# A nanobody on the helices of FliS

A lone tyrosine sits among the leucines, glycines and charged residues of a mostly helical patch on FliS, a flagellar protein from Acidithiobacillus thiooxidans. That patch was the site for a 112-residue nanobody, which a script edited in successive mutants. All structures and rankings here were predicted by computer, and none was measured in an experiment.

Target sequence: MHHTLKQSARDQSLDSIQETDFSLMQLGLEGVVAYLTRIQNALEHRDYVAKRVAVERAEQLVQHLLLHLGAETQKAVILRLDRLYRYLLLKLARCNMFNDMEALYGCEPIIADLRLEWAIVQGERRDEDVRFSRLIDFDDMLTG

Starting nanobody: EVQLVESGGGLVQAGGSLRLSCVASGIIDPNGFMAWYRQPPGNERDWVATIFGDKTAYADSVKGRFTVSRDNAKNTLYLQMNSLEPEDTATYYCWDLENDIWGQGTLVTVSS

Co-folded model of the target and the binder:
């Protein structure tokens, strides 16, 4: 099912493809945090059915984000992002198998690292856009 | 069992507008993660737009032209498509994360 997203990113090696990944990733991480809150509430209330459902939804979302990680798999930041998403999946599996609150709390620093890494990727793209625009603007100013 | 049915596709000239609907026949989370995807002829399925709660995200190729919205009273997800171009030609699919289900799709053809 998700082959289409990976292929589209590779076929469209333009800045718009990178912006597409940012928008989805930002909303996706907000969704993961919302499901982590549900897991915490379920565990605190010993509602293991609600815990299982919330863990499964979080896992589905993280796998979805992992598939969208894109065509730049050899870039170091993309490899770090891939590793961080996979660490989230390991923590979620421990929550599910052992009702492990420590594993759940361990998700918070991973989410923080994911946000930082995506901010770095976004900053690099913006720097490229600003540099290109500055060069065009300088040429126009010099001729005007 | 939950089923999704898309409608509203058709033939439209470049610059035109269409509104797609995705009606769910069953219980879905009214704040859940739902998305629109599209598959251009002969190509893979591409992400278009996502809604989660009251928040939305869009592929860069449609940002500013397409709007995803949800009417929970009607159990329906919408995609408003404006300023359509020939590259928007595709079969559009609705996806629901929680049930991991897709609709059968609705064809949109944009002619120049």
């Amino acid at each position: 099912m998700h082959h289409t997203l990976k292929q589209s990113a590779r076929d469209q090696s333009l800045d718009s493809i990178q912006e597409t990944d940012f928008s989805l990733m930002q909303l996706g991480l907000e969704g993961v945090v919302a499901y982590l809150t549900r897991i915490q509430n379920a565990l605190e209330h010993r509602d293991y059915v609600a815990k299982r459902v919330a863990v499964e939804r979080a896992e589905q979302l993280v796998q979805h984000l992992l598939l969208h990680l894109g065509a730049e798999t050899q870039k170091a930041v993309i490899l770090r992002l891939d590793r961080l998403y996979r660490y989230l999946l390991l923590k979620l599996a421990r929550c599910n198998m052992f009702n492990d609150m420590e594993a759940l709390y361990g998700c918070e620093p991973i989410i923080a690292d994911l946000r930082l890494e995506w901010a770095i990727v976004q900053g690099e793209r913006r720097d490229e856009d600003v540099r290109f625009s500055r060069l065009i603007d300088f040429d126009d100013m010099l001729t005007g | 069992e939950v089923q999704l049915v898309e409608s509203g596709g058709g033939l439209v000239q470049a610059g035109g507008s269409l509104r797609l609907s995705c009606v769910a026949s069953g219980i879905i989370d009214p704040n859940g993660f739902m998305a629109w995807y599209r598959q251009p002829p002969g190509n893979e399925r591409d992400w278009v737009a996502t809604i989660f709660g009251d928040k939305t995200a869009y592929a860069d190729s449609v940002k500013g032209r397409f709007t995803v919205s949800r009417d929970n009273a009607k159990n329906t997800l919408y995609l408003q498509m404006n300023s359509l171009e020939p590259e928007d030609t595709a079969t559009y699919y609705c996806w629901d994360l929680e049930n991991d289900i897709w609709g059968q799709g609705t064809l949109v053809t944009v002619s120049s």

Residues are numbered sequentially along each chain, without antibody conventions. In the starting model, the nanobody's CDR2 loop lay across target L27, while CDR3 reached target R57, Q60, L61 and H64. Edits always refer to the nanobody.

## 1. F52L and L97F

With F52L in CDR2 and L97F in CDR3, the mutant ranked far lower than the starting design. F52 had rested on target L27, G31 and A34, and L97 on target Y35, Q60 and L61. Both positions stayed hydrophobic but changed shape. No reliable pose emerged, so neither edit could be singled out.

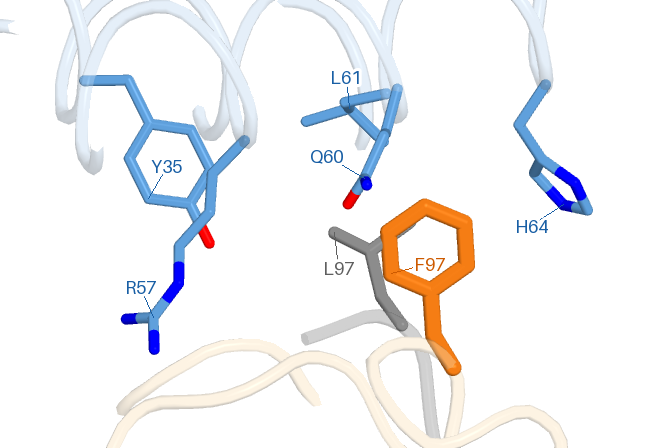
L97F is shown near target Y35, Q60 and L61, with the old side chain gray, the new one orange and target residues blue. These views use one predicted model apiece and draw its polar contacts as dashes; the text counts only contacts that most of the models share.

## 2. T50R and E98L

Pairing T50R in CDR2 with E98L in CDR3 also gave a far lower rank. T50 had touched target L27, and E98 had formed a salt bridge with target R57. A long, charged arginine may be a poor neighbour for that leucine, but the binding mode was too uncertain to check.

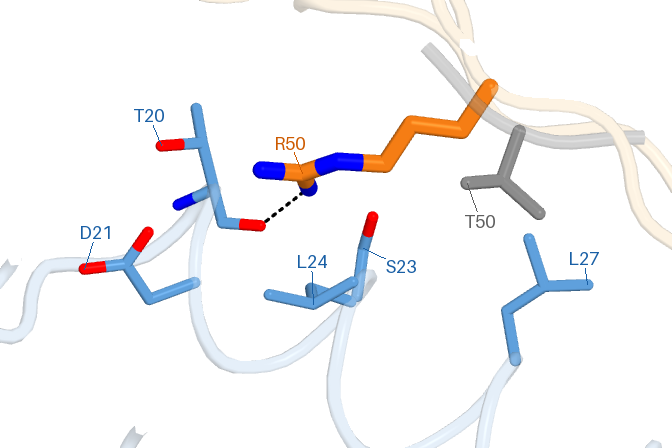
T50R is shown beside target S23, L24 and L27.

## 3. F52L, A57F and E98N

The combination of F52L, A57F and E98N ranked far below the start. The small A57 of CDR2 had nestled against target S23 and L27, where a phenyl ring might not fit. The other edits shrank position 52 and removed the charge at 98. The complex could not be modelled reliably, leaving the cause open.

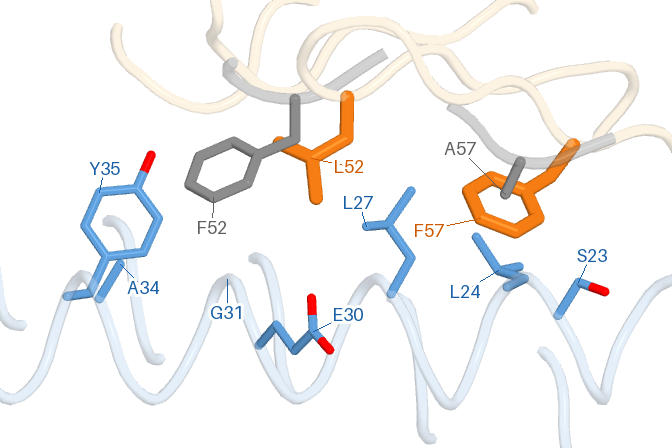
F52L and A57F are shown with target S23, L27, G31 and A34.

## 4. T50N, W95Y and E98Q

A mutant carrying T50N, W95Y and E98Q fell far down the ranking. W95 in CDR3 had lain against target H64, and tyrosine offers a smaller ring surface. Asparagine at 50 lacked threonine's methyl group, and glutamine at 98 could form no salt bridge. Without a trustworthy pose, these effects could not be separated.

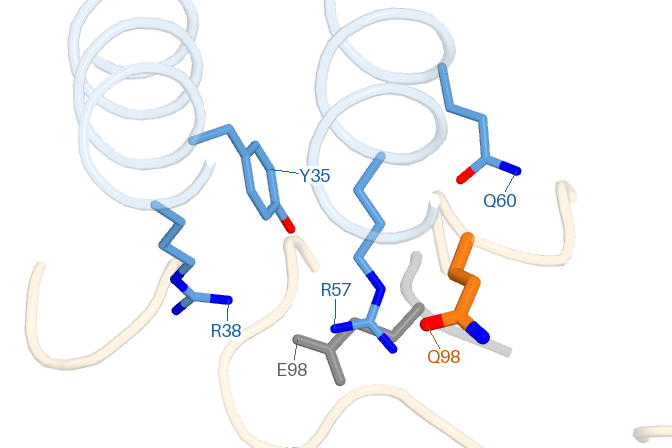
E98Q is shown near target Y35, R57 and Q60.

## 5. F52Y, A57V and E98N

Together, F52Y, A57V and E98N ranked lower than the start. The CDR2 edits added a hydroxyl and a branched side chain where the old residues had flanked target L27. Crowding was one possible reason, though the placement was again uncertain.

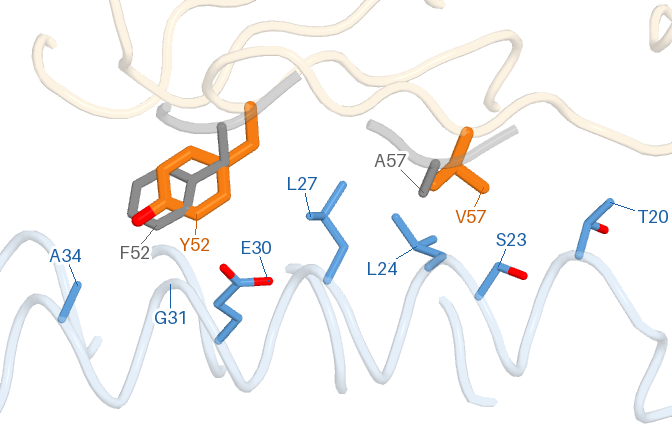
F52Y and A57V are shown around target S23, L27 and G31.

## 6. T56R and L97Y

T56R in CDR2 and L97Y produced a far lower rank, so the start remained the best design so far. T56 had only grazed target L27, whereas L97 had been well engaged with target Y35, Q60 and L61. Replacing the leucine seemed the likelier source of trouble, but there was no dependable pose to confirm it.

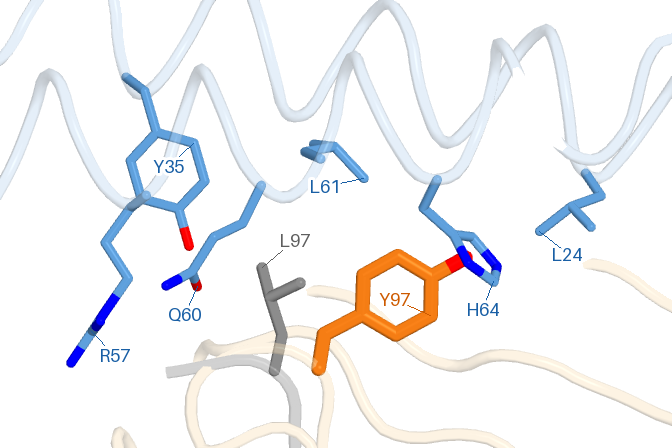
L97Y is shown among target Y35, Q60, L61 and H64.

## 7. G53L and E98S

With G53L in CDR2 and E98S, the mutant ranked higher, and both edits were carried forward. Position 53 had no lasting target contact before or after. S98 still touched target R57, although the salt bridge was gone, so that charge pair was evidently dispensable. The contacts did not explain the gain.

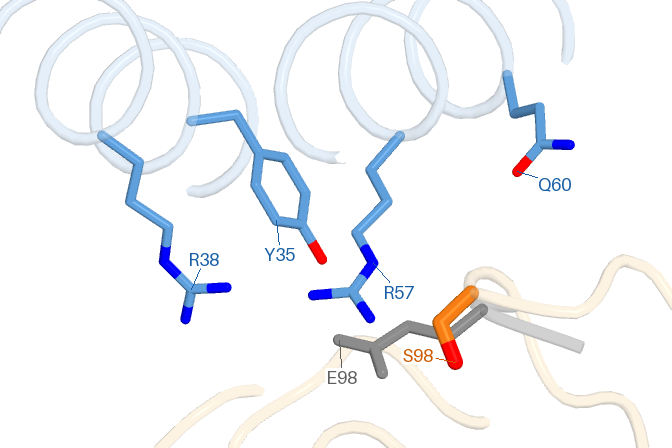
E98S is shown beside target R57 and Q60.

## 8. F52M, Y58R and L97F

Adding F52M, Y58R in CDR2 and L97F left the mutant far lower than the best design so far. M52 kept target L27 and G31 but traded A34 for Y35. F97 kept target Q60 and L61 but traded Y35 for R57. Position 58 stayed marginal, brushing target S23 instead of T20.

Elsewhere, the nanobody's framework Y37 lost its packing against target H64, and its K55 came away from target L27. These losses suggested that the new side chains had unsettled the wider fit.

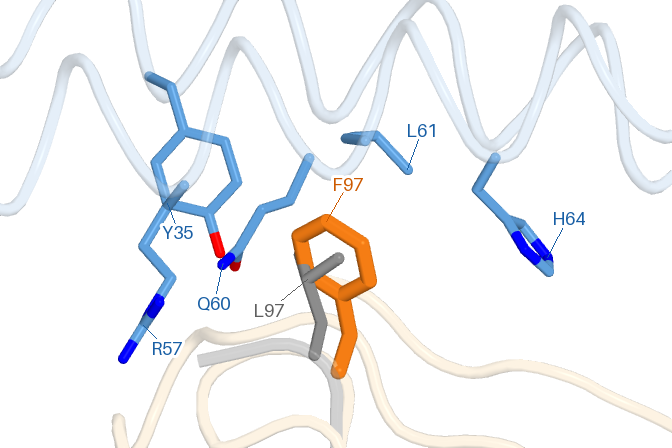
L97F is shown with target Y35, R57, Q60 and L61.

## 9. F33I, F52M and L97N

The rank was far lower for F33I in CDR1 combined with F52M and L97N. In the best design so far, F33 spanned target L24, L27, G28 and L61. The edits removed two aromatic rings and put a polar amide at 97, which had faced target L61. They plausibly weakened the nonpolar centre of the interface, though no clear pose was obtained.

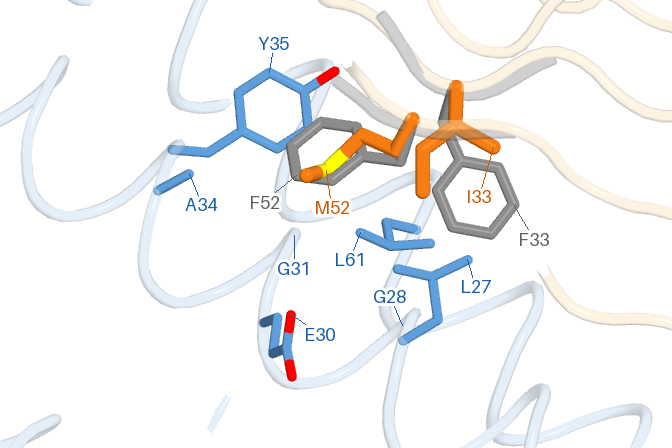
F33I and F52M are laid onto the earlier design's pose, near target L27, G28, G31 and L61.

## 10. N31D, L97F and S98E

N31D in CDR1, L97F and the reversion S98E together ranked lower. D31 only just reached target R38, where N31 had made no lasting contact. E98 stayed against target R57 and formed a hydrogen bond to Y35, without recovering its salt bridge.

F97 exchanged target Y35 for H64, while the nanobody's Y37 lost its packing on H64 and its hydrogen bonds to target H64 and H68. The new ring may have competed with Y37 for space, but it was not tested alone.

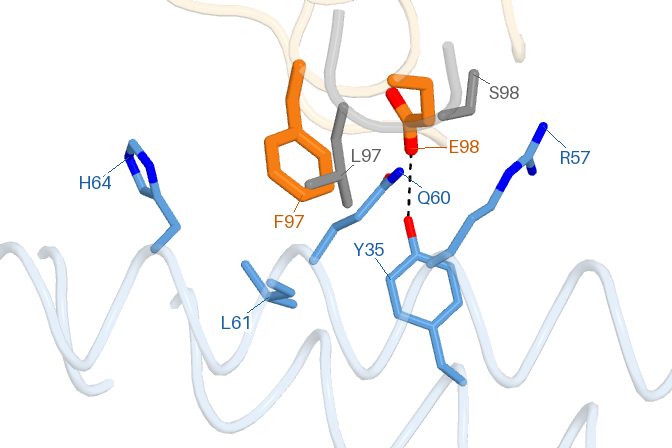
L97F and S98E are shown with target Y35, R57, Q60 and H64.

## 11. N31D, F52L and N99E

The mutant with N31D, F52L and N99E in CDR3 ranked higher and became the best design so far. D31 now formed a salt bridge with target R38. L52 kept target L27 and G31 and reached L61 in place of A34, a good chemical match of leucine against leucines. Position 99 had no lasting target contact in either form.

The nanobody's F33 moved off target L27 and G28 and onto H64, its S98 gained a backbone hydrogen bond to target Q60, and its Y37 lost the hydrogen bond to H64. F52L and N31D had each appeared in lower-ranked mutants, which showed how little a group's rank reveals about one edit.

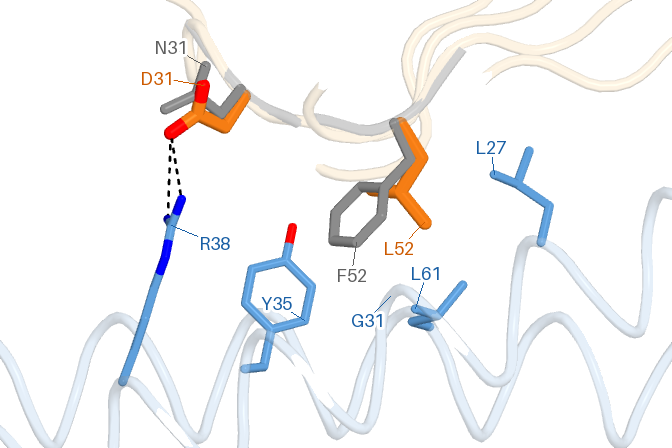
F52L and N31D are shown with target L27, G31, R38 and L61, the old binder laid onto the new pose.

## 12. P30G, F33M and D54G

A higher rank followed from P30G and F33M in CDR1 with D54G in CDR2, and all three were retained. M33 held on to target L61 and H64 but gave up L24. Positions 30 and 54 had no lasting target contact before or after.

The pose shifted, bringing the nanobody's L53 onto target G31 and Y35 and taking its K55 off target L27. The glycines may have loosened the loops enough to let L53 settle, or the flexible methionine may have made room.

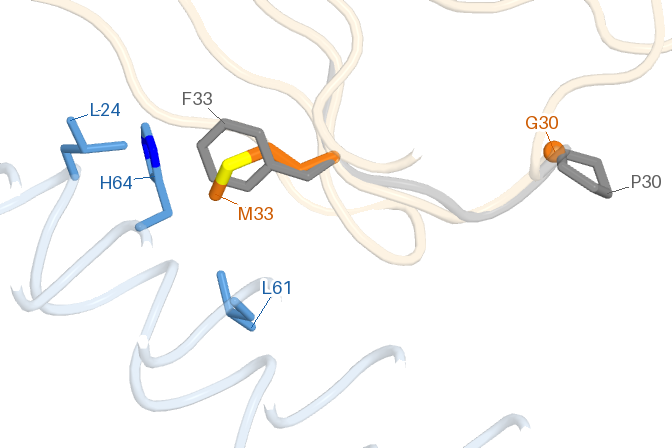
F33M and P30G are shown with target L24, L61 and H64, the old binder laid onto the new pose.

## 13. D31W and L53W

Two tryptophans, D31W and L53W, sent the rank far lower. W31 lost the salt bridge to target R38 and found no stable partner. W53 left target G31 and lay against A34, Y35 and R38. As the pose moved, the nanobody's L52 lost target L61 and its S98 lost the backbone bond to target Q60. The added bulk apparently disturbed more than it contributed.

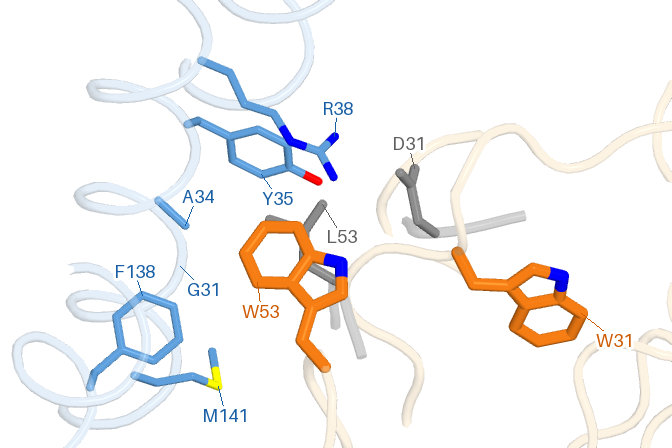
L53W and D31W are shown near target G31, A34, Y35 and R38.

## 14. L52V, Y58R and L97F

L52V, Y58R and L97F ranked far below the best design so far. The shorter valine might not span target L27, G31 and L61 as L52 had. L97 had fitted against target Q60, L61 and H64, and Y58 had made a backbone hydrogen bond to target S23. The model gave no firm placement, so the fate of these contacts was unknown.

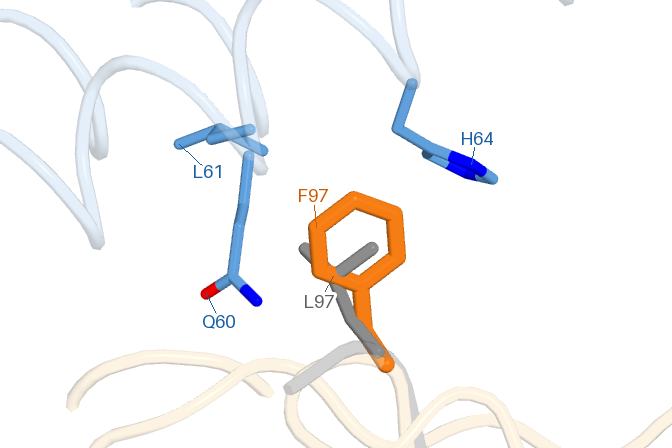
L97F is laid onto the earlier design's pose, beside target Q60, L61 and H64.

## 15. A57P, Y58M and S98T

With A57P, Y58M and S98T, the mutant ranked far lower. P57 kept target L27 but swapped S23 for L24, and M58 lost the backbone bond to S23, merely skimming target T20. T98 preserved the bond to target Q60 and also touched R57.

In the shifted pose, the nanobody's K55 regained target L27, but its T50 lost L27, L52 lost L61 and L53 lost Y35. Proline's rigid backbone may have distorted CDR2, although that edit was not isolated.

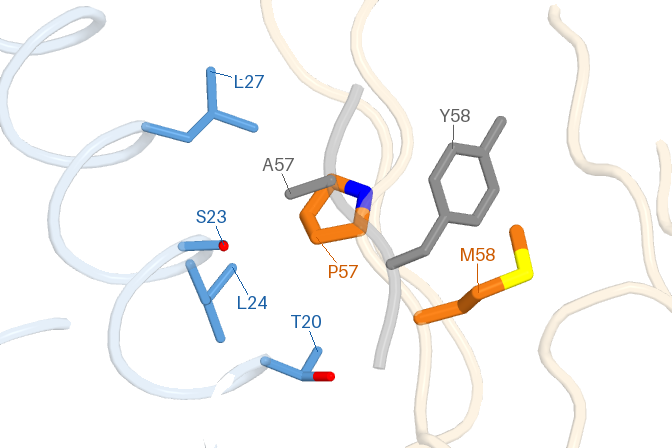
A57P and Y58M are shown with target T20, S23, L24 and L27.

## What this target wants from a binder

Mutant 12 was the best design overall. It ranked far higher than the start and had a confidently predicted interface, carrying P30G, N31D, F33M, F52L, G53L, D54G, E98S and N99E.

Final nanobody: EVQLVESGGGLVQAGGSLRLSCVASGIIDGDGMMAWYRQPPGNERDWVATILLGKTAYADSVKGRFTVSRDNAKNTLYLQMNSLEPEDTATYYCWDLSEDIWGQGTLVTVSS

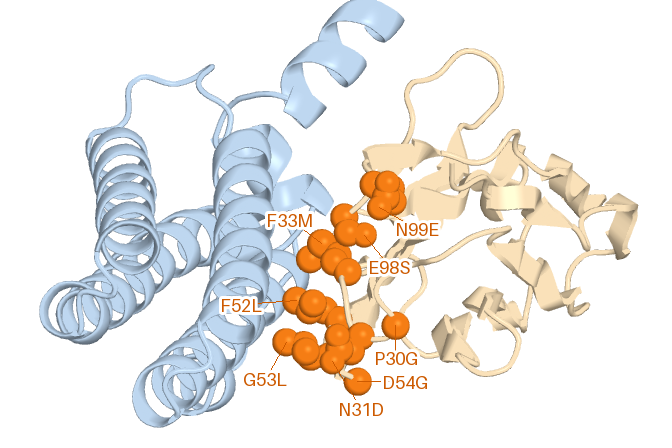
The final complex is shown with the target pale blue, the binder pale orange and the side chains that differ from the start as orange spheres.

The predictions favor a centre of medium-sized hydrophobic side chains. Nanobody L52 bridged target L27 and L61, L53 covered target G31 and Y35, and M33 and L97 met target L61 and H64. The small T50 and A57 flanked target L27, while the tryptophans W47 and W95 lay on target L24 and H64, respectively.

Around that centre, they favor complementary charges: nanobody D31 with target R38, K55 with target E30, and D29 with target R57, having left its original partner R38. Backbone hydrogen bonds linked nanobody Y58 to target S23 and S98 to target Q60. Serine sufficed at 98, and glycines suited the loops at 30 and 54.

Because edits always came in groups, the cautions apply to combinations. Every mutant that replaced nanobody L97, T50, A57 or Y58 ranked lower, as did the one with tryptophans at 31 and 53. The predictions favor keeping leucine at 97, keeping 50 and 57 small, and avoiding extra bulk or rigidity where CDR2 meets the helices.